Side-chain replacements in a nanobody against a HicB-like antitoxin

The target is a bacterial protein containing a HicB-like antitoxin domain: MKRQYLVRIDKDVDSDWGASVPDLPGCVATGKTIDVALRRIESAIELHLRGLREDGIRVPPPRQRAVRPHRTPKQVRFYATVEVAA

The binder is a nanobody, numbered sequentially along its chain, and starts as: QVQLQESGGGLVQPGSSLRLSCAASGFSFRLYAMHWVRQAPGKGPEWVSIIFLDPDIKNYATSVKGRFSISRDNPSKTLYLQMNSLRPEDSAVYYCAREDRYYGFGYGSLSSIGYRGQGTQVTVSS

Modelled complex:
């Protein structure tokens, strides 16, 4: 089963690129480039979903792709959708 | 209820090593990136290190890189900080902290941290 997750991409002035998943608390990654951060967050989502299943926790459904968080800190650069095998 | 309990601090001489531990309970530990943060008297909190869901992926503040090593053991729900070559400026209360990305803060930022323990005191003095 494939699932799509909204991913938030952040960058502060002197930081690496940060990626987080609003629907999966604690699931984050970083990279020196956007491409690295996106690749790493995809792998992190896979680990997170596997951990949910191994812990017997129901995988939360992803929110709608078109829905954006109501308040966005100014370091947020963009959102992306990442598809993973569930 | 989320609980984090740090231990392993103490009074040591410069150049010494200490290993800090953080026992986690009340949440699925392995699903969260985890941080160490420290706070010296009269100063604001300082981010020290993060470890990701993949325990081989880690980052450190420039002030501690090469001297400190973060690790985690997911089966025992324990986070570690190995501190080597300790200096007087490392003296602080050390907190473990859970990543709280819901508030939309940047990576490695103090403002992304939602939960932390009571801390363990590290004092480095001659």
């Amino acid at each position: 089963m494939k699932r799509q997750y909204l991913v938030r991409i952040d960058k502060d002035v002197d930081s690496d690129w940060g990626a987080s998943v609003p629907d999966l608390p604690g699931c984050v990654a970083t990279g020196k480039t956007i491409d690295v951060a996106l690749r790493r967050i995809e792998s992190a989502i896979e680990l997170h979903l596997r951990g949910l299943r191994e812990d017997g926790i129901r995988v939360p459904p992803p929110r709608q792709r078109a829905v954006r968080p109501h308040r966005t800190p100014k370091q947020v650069r963009f959102y992306a959708t990442v598809e993973v095998a569930a | 209820q989320v609980q984090l309990q740090e231990s392993g601090g103490g009074l040591v001489q410069p150049g010494s090593s200490l290993r800090l531990s953080c026992a986690a309970s009340g949440f699925s530990f392995r699903l969260y990136a985890m941080h160490w943060v420290r706070q010296a008297p009269g100063k604001g909190p300082e981010w020290v290190s993060i470890i990701f869901l993949d325990p081989d992926i880690k980052n450190y503040a420039t002030s501690v890189k090469g001297r400190f090593s973060i690790s985690r053991d997911n089966p025992s729900k324990t986070l570690y900080l190995q501190m080597n070559s300790l200096r007087p400026e490392d003296s602080a209360v050390y907190y473990c902290a859970r990543e709280d990305r819901y508030y939309g803060f940047g990576y490695g930022s103090l403002s992304s941290i939602g939960y932390r323990g009571q801390g363990t005191q590290v004092t480095v003095s001659s």

The site combines a target loop (Pro25, Gly26), a strand (Cys27 to Thr30) and a helix (His48, Gly51, Leu52, Glu54, Asp55). In the binder's CDR1 loop, Arg30 and Leu31 meet the helix, while Tyr32 and Ala33 meet the target loop. Phe52 and Asn59 of CDR2 and Glu99 of CDR3 contact the strand, and binder Leu53 spans strand and helix.

All structures and binding changes here come from computation, and none has been measured. Each round starts from the running best, initially the starting design. Residues belong to the binder unless marked as the target's.

What does Ser28→Lys do in CDR1? It is predicted to impair binding severely. Serine only grazes target Asp55 and Ile57, yet with lysine no reliable pose emerges. A positive charge near aspartate looks attractive, but the long side chain may fit poorly there.

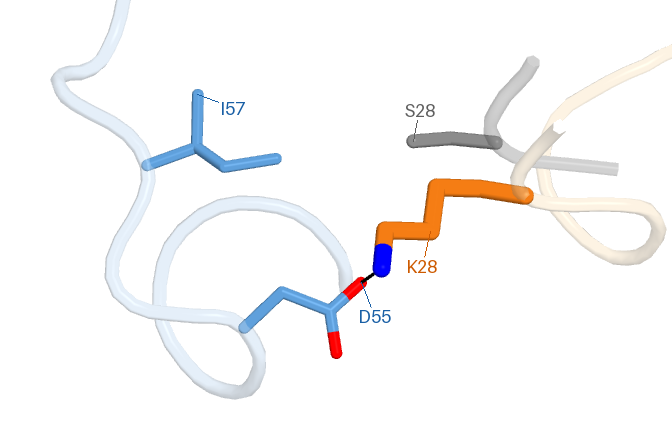
Ser28→Lys near target Asp55 and Ile57, with the old side chain gray, the new one orange and target residues blue. In every panel, a dashed line is a polar contact in that particular model; the text counts only contacts that most of the models share.

How does Gly106→Asp fare in CDR3? The modelled interface is about as good as before. Glycine has no stable contact and aspartate merely brushes target Gln75, apparently too little to matter. Glycine stays.

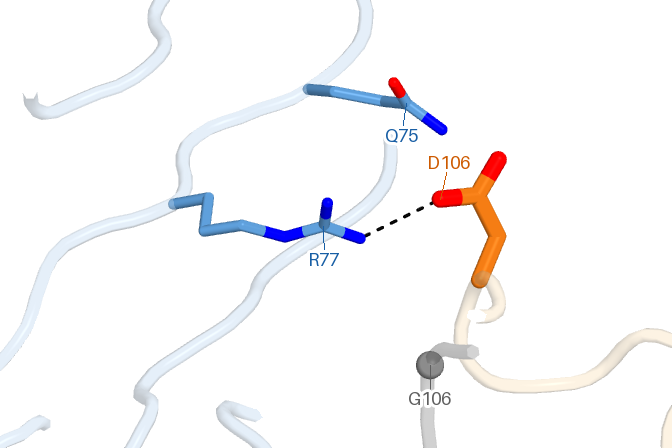
Gly106→Asp near target Gln75 and Arg77, with the old binder overlaid on the new pose.

What follows from Phe52→Met in CDR2? The variant is far inferior by the score. Phenylalanine lies against target Val28, Ala29 and Thr30, whereas the methionine variant cannot be placed with confidence. Both are hydrophobic, so the strand may need the ring's broad, rigid face.

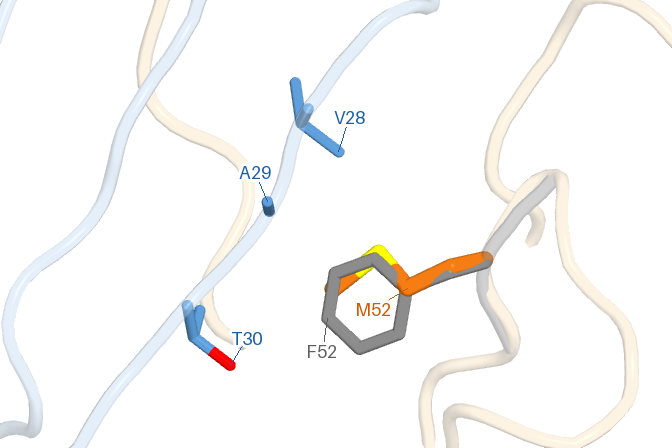
Phe52→Met overlaid on the earlier pose, beside target Val28, Ala29 and Thr30.

What about Phe105→Tyr in CDR3? Predicted binding hardly changes, and the replacement is dropped. A faint touch on target Asp10 gives way to packing against target Gln75, and Tyr107 gains contact with target Asp16. Extra contacts need not make a better design.

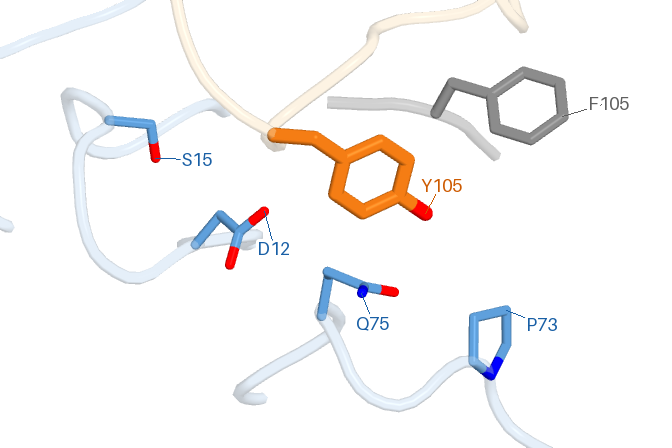
Phe105→Tyr with target Asp12, Ser15, Pro73 and Gln75, the old binder overlaid on the new pose.

And next door, Gly104→Ser? It is about level by the score, so glycine remains. Glycine skims target Arg8 and Asp10, and serine skims target Asp10, Gly18 and Thr30. Tyr102 also comes to rest against target Arg8, with no evident benefit.

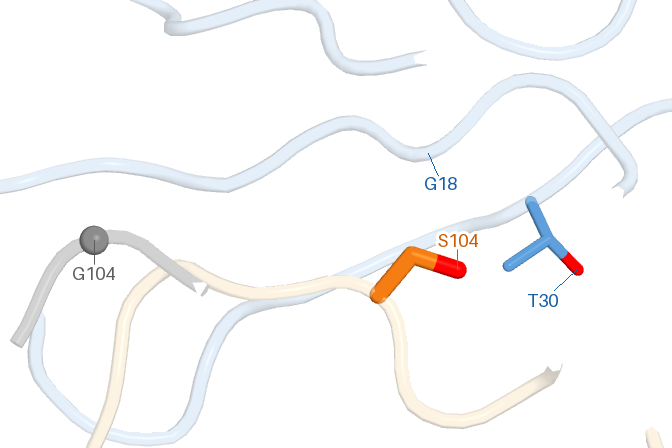
Gly104→Ser near target Gly18 and Thr30, with the old binder superposed on the new pose.

How does CDR1 respond to Arg30→Leu + Leu31→Phe? The modelled interface deteriorates sharply, leaving no dependable pose. Arg30 normally forms salt bridges with target Glu54 and Asp55, while Leu31 fits against target His48, Gly51 and Leu52 and hydrogen-bonds to that histidine through the backbone. Lost charge pairing, added bulk or both could be responsible.

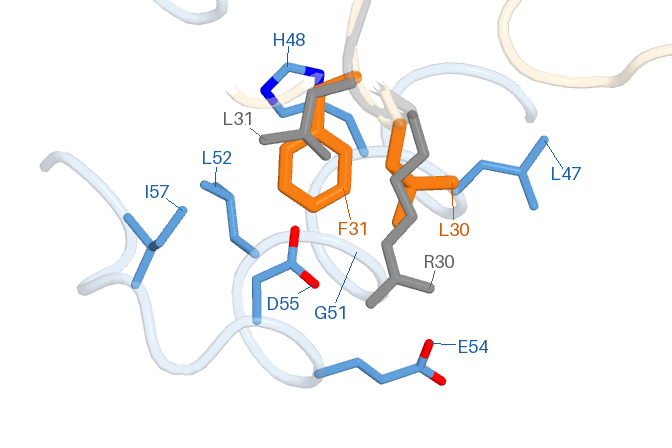
Arg30→Leu + Leu31→Phe on the earlier pose, with target Leu47, His48, Gly51, Leu52, Glu54, Asp55 and Ile57.

What does Arg101→Tyr do in CDR3? It is predicted to improve binding and becomes the running best. Arginine has no lasting contact, but tyrosine lies along target Ser20, Val21, Pro22 and Pro25 and hydrogen-bonds to the backbone of target Pro22. Aromatic rings pack well against prolines, which may explain the gain. Its neighbours engage too: Asp100 meets target Pro25 and forms a backbone hydrogen bond with target Gly26, and Tyr102 reaches target Thr30.

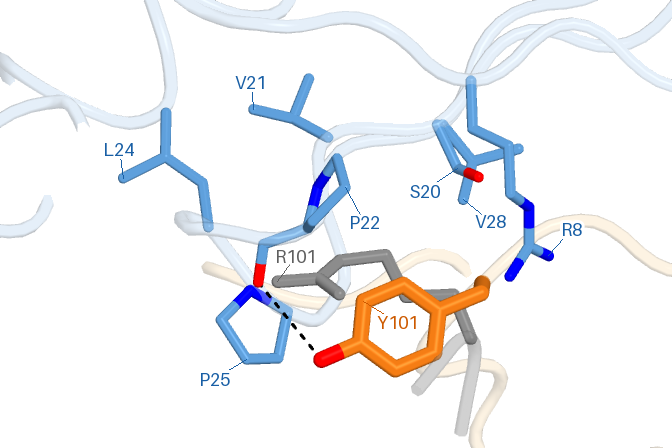
Arg101→Tyr among target residues including Ser20, Val21, Pro22 and Pro25.

Where does Tyr101→Val + Gly104→Asp lead? The result is far inferior by the score. Valine retains only a light touch on target Pro25, and the contacts just gained by Asp100 and Tyr102 vanish. Asp104 adds a backbone hydrogen bond to target Arg8. Losing the tyrosine's packing is a plausible cause, though the effects cannot be separated.

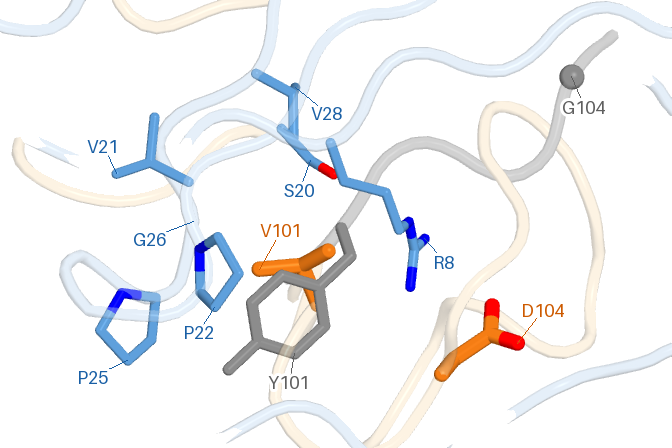
Tyr101→Val + Gly104→Asp with target residues including Arg8, Pro22, Pro25 and Gly26.

What comes of Tyr103→Trp + Gly104→Ile? The modelled interface deteriorates. Either ring at 103 only grazes the target around its Arg8, and isoleucine loses glycine's faint contact with target Asp12 and Ser15. Tyr101 lets go of target Pro22, and Asp100 of target Pro25, suggesting that the bulkier pair disturbs CDR3.

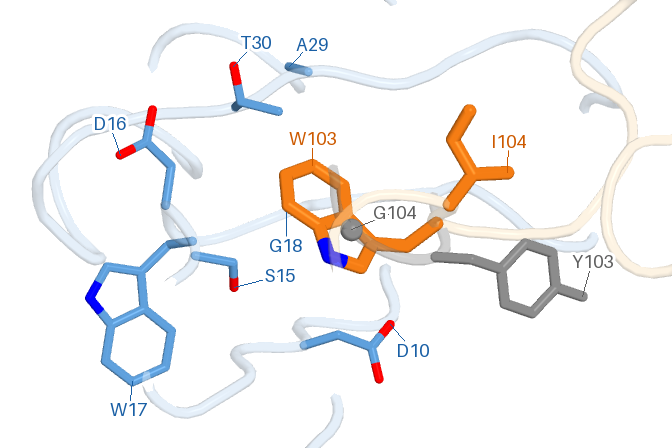
Tyr103→Trp + Gly104→Ile with target residues including Asp10, Ser15, Asp16 and Trp17.

How does Leu31→Tyr + Tyr101→Arg compare? It is predicted to impair binding greatly. Leucine's fit on the target helix and tyrosine's on the target prolines give way to an uncertain pose. The starting design docks with Arg101, so suspicion also falls on the large ring at 31.

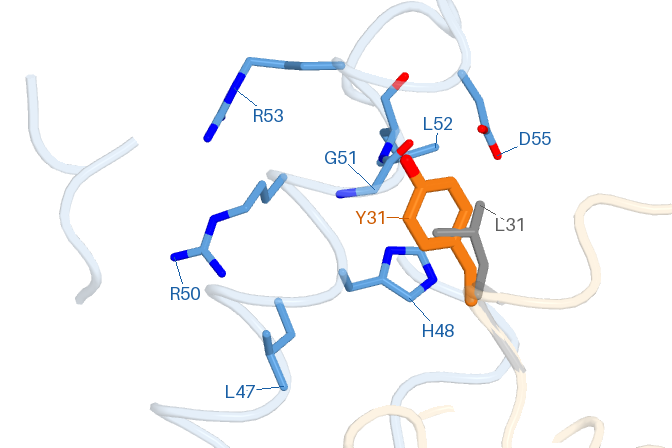
Leu31→Tyr on the earlier pose, with target residues including His48, Gly51 and Leu52.

What is the effect of Leu53→Ile in CDR2? The isomer is inferior by the score. Leucine touches target Cys27 and His48, while isoleucine leaves the strand for target Ala44, Leu47 and His48, and Tyr102 gains a hydrogen bond to target Ser15. Branching nearer the backbone may fit less well, but the contacts give no clear explanation.

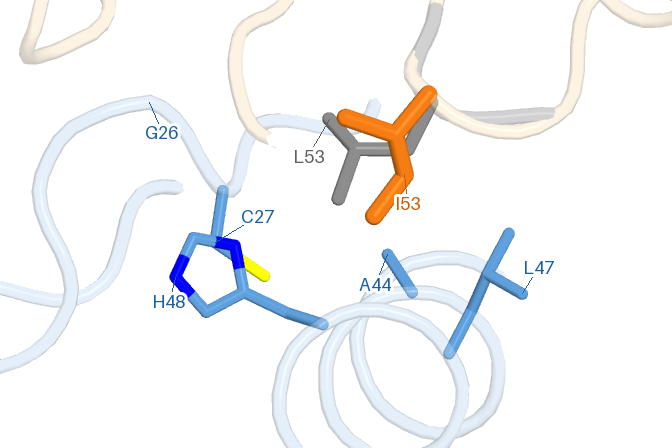
Leu53→Ile with target Gly26, Cys27, Ala44, Leu47 and His48.

What happens with Tyr102→Gln in CDR3? The modelled interface deteriorates badly. Tyrosine packs against target Asp10, Gly18, Val28 and Thr30, with hydrogen bonds involving backbone to target Arg8, Ser20 and Asp16. Glutamine holds none of these. Asp100 and Tyr101 also lose their hydrogen bonds to the target, so the ring may steady this stretch of CDR3.

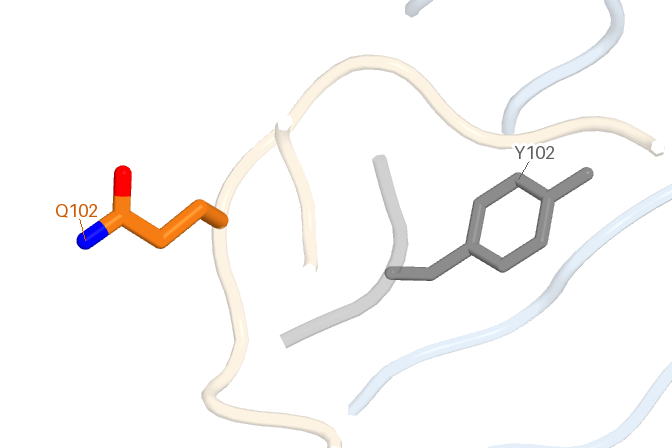
Tyr102→Gln with the old binder overlaid on the new pose and no target residue close enough to draw.

How does Leu31→Tyr + Asp100→Ser turn out? By the score it is far inferior. The running best holds the target helix with Leu31 and target Pro25 and Gly26 with Asp100, but the variant has no trustworthy pose. An aromatic residue at 31 again accompanies this result, though never as a lone replacement.

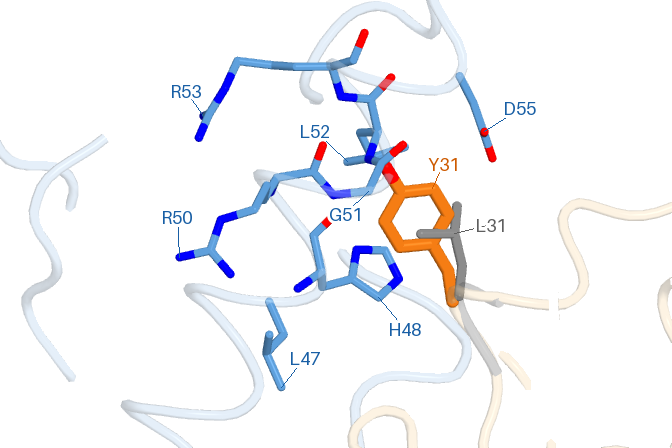
Leu31→Tyr superposed on the earlier pose, near target residues including Leu47, His48, Gly51 and Asp55.

What does Ala33→Gln bring to CDR1? It is predicted to impair binding severely. Alanine hydrogen-bonds backbone to backbone with target Gly26. Glutamine still bonds to that glycine and reaches target Val28, but the binder shifts, Leu31 loses its hydrogen bond to target His48, and Tyr32 leaves target Pro25 and Gly26. Such a close backbone approach probably needs a small side chain.

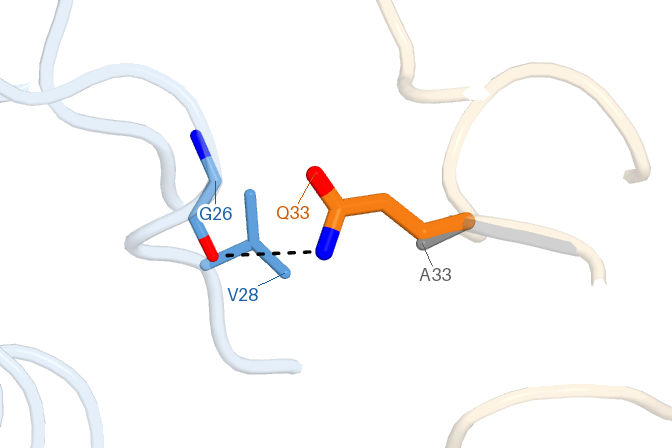
Ala33→Gln beside target Gly26 and Val28, with the old binder overlaid on the new pose.

What results from Leu31→Thr + Tyr107→Leu? The modelled interface improves, making this the running best. The smaller threonine keeps leucine's contacts with target His48, Gly51 and Leu52, and neither residue at 107 has a steady partner. The pose shifts: Arg30 gains packing against target Asp55 and Leu53 against target Leu47, while Asp100 leaves target Pro25 and Tyr102 leaves target Gly18 and Thr30. A better seat on the helix may explain the gain, but neither replacement can be credited alone.

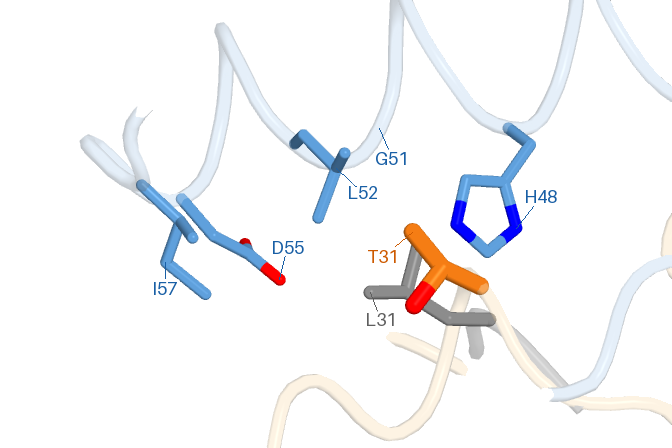
Leu31→Thr with target His48, Gly51, Leu52, Asp55 and Ile57.

How does Asp100→Met + Tyr101→Thr fare? Predicted binding is essentially unchanged, and the pair is not kept. Methionine brushes target Gly26 where aspartate now has no stable contact, and threonine keeps target Pro22 but loses target Pro25. The ring may matter less in this pose, or methionine may compensate.

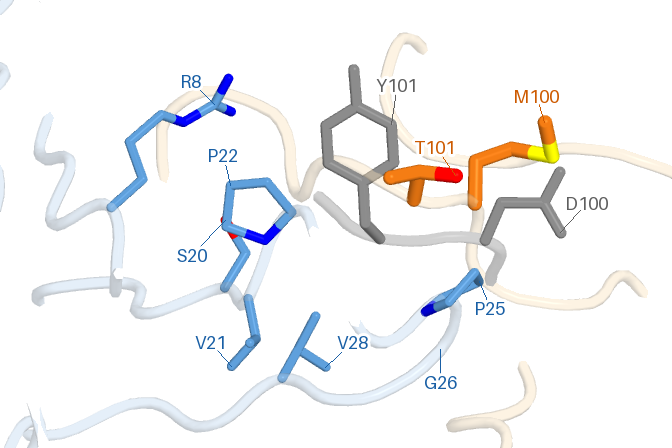
Asp100→Met + Tyr101→Thr with target residues including Pro22, Pro25 and Gly26.

What about Thr31→Asn? It is inferior by the score. Asparagine keeps the backbone hydrogen bond and packing at target His48 and still meets target Gly51, but loses target Leu52. The pose moves, and Leu53 regains target Cys27. Threonine and leucine both offer a nonpolar surface that probably suits target Leu52 better than an amide does.

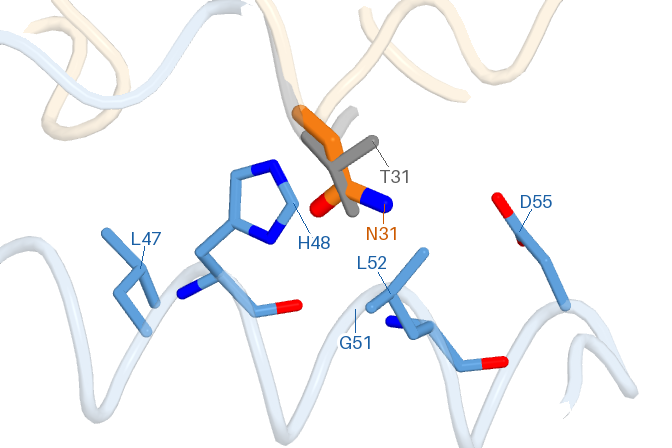
Thr31→Asn with target Leu47, His48, Gly51, Leu52 and Asp55.

The best design overall carries Leu31→Thr + Arg101→Tyr + Tyr107→Leu. It is far superior to the start by the score, and its interface is predicted with confidence.

Its sequence is: QVQLQESGGGLVQPGSSLRLSCAASGFSFRTYAMHWVRQAPGKGPEWVSIIFLDPDIKNYATSVKGRFSISRDNPSKTLYLQMNSLRPEDSAVYYCAREDYYYGFGLGSLSSIGYRGQGTQVTVSS

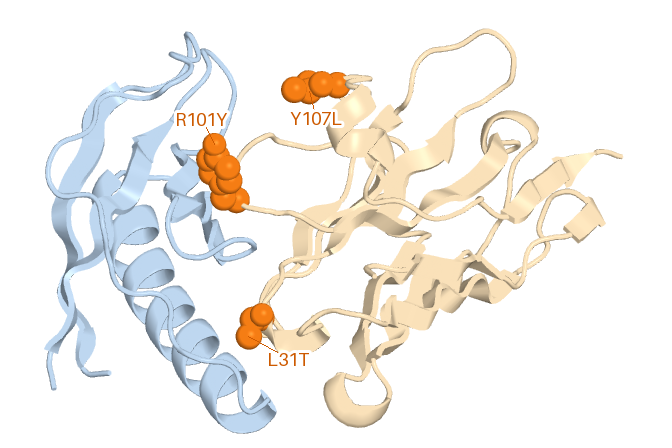
The final complex, with the target pale blue, the binder pale orange and side chains that differ from the start as orange spheres.

Against the target helix, the predictions favor Ser28 hydrogen-bonding to target Asp55, a positive Arg30 pairing with target Glu54 and Asp55, a compact, partly nonpolar residue such as threonine at 31, and leucine at 53. The target loop is best met by Tyr32, a small Ala33, and a residue at 101 that packs against proline, with tyrosine the best supported. The target strand suits the ring of Phe52, with Glu99 alongside.

They argue against lysine at 28, asparagine at 31, glutamine at 33, methionine at 52 and isoleucine at 53 and, from paired replacements only, against aromatic rings at 31 and added bulk at 103 and 104. Tyr102 is worth keeping, although it is not among the final pose's main contacts. The single replacements tried at 104 to 106 make little predicted difference.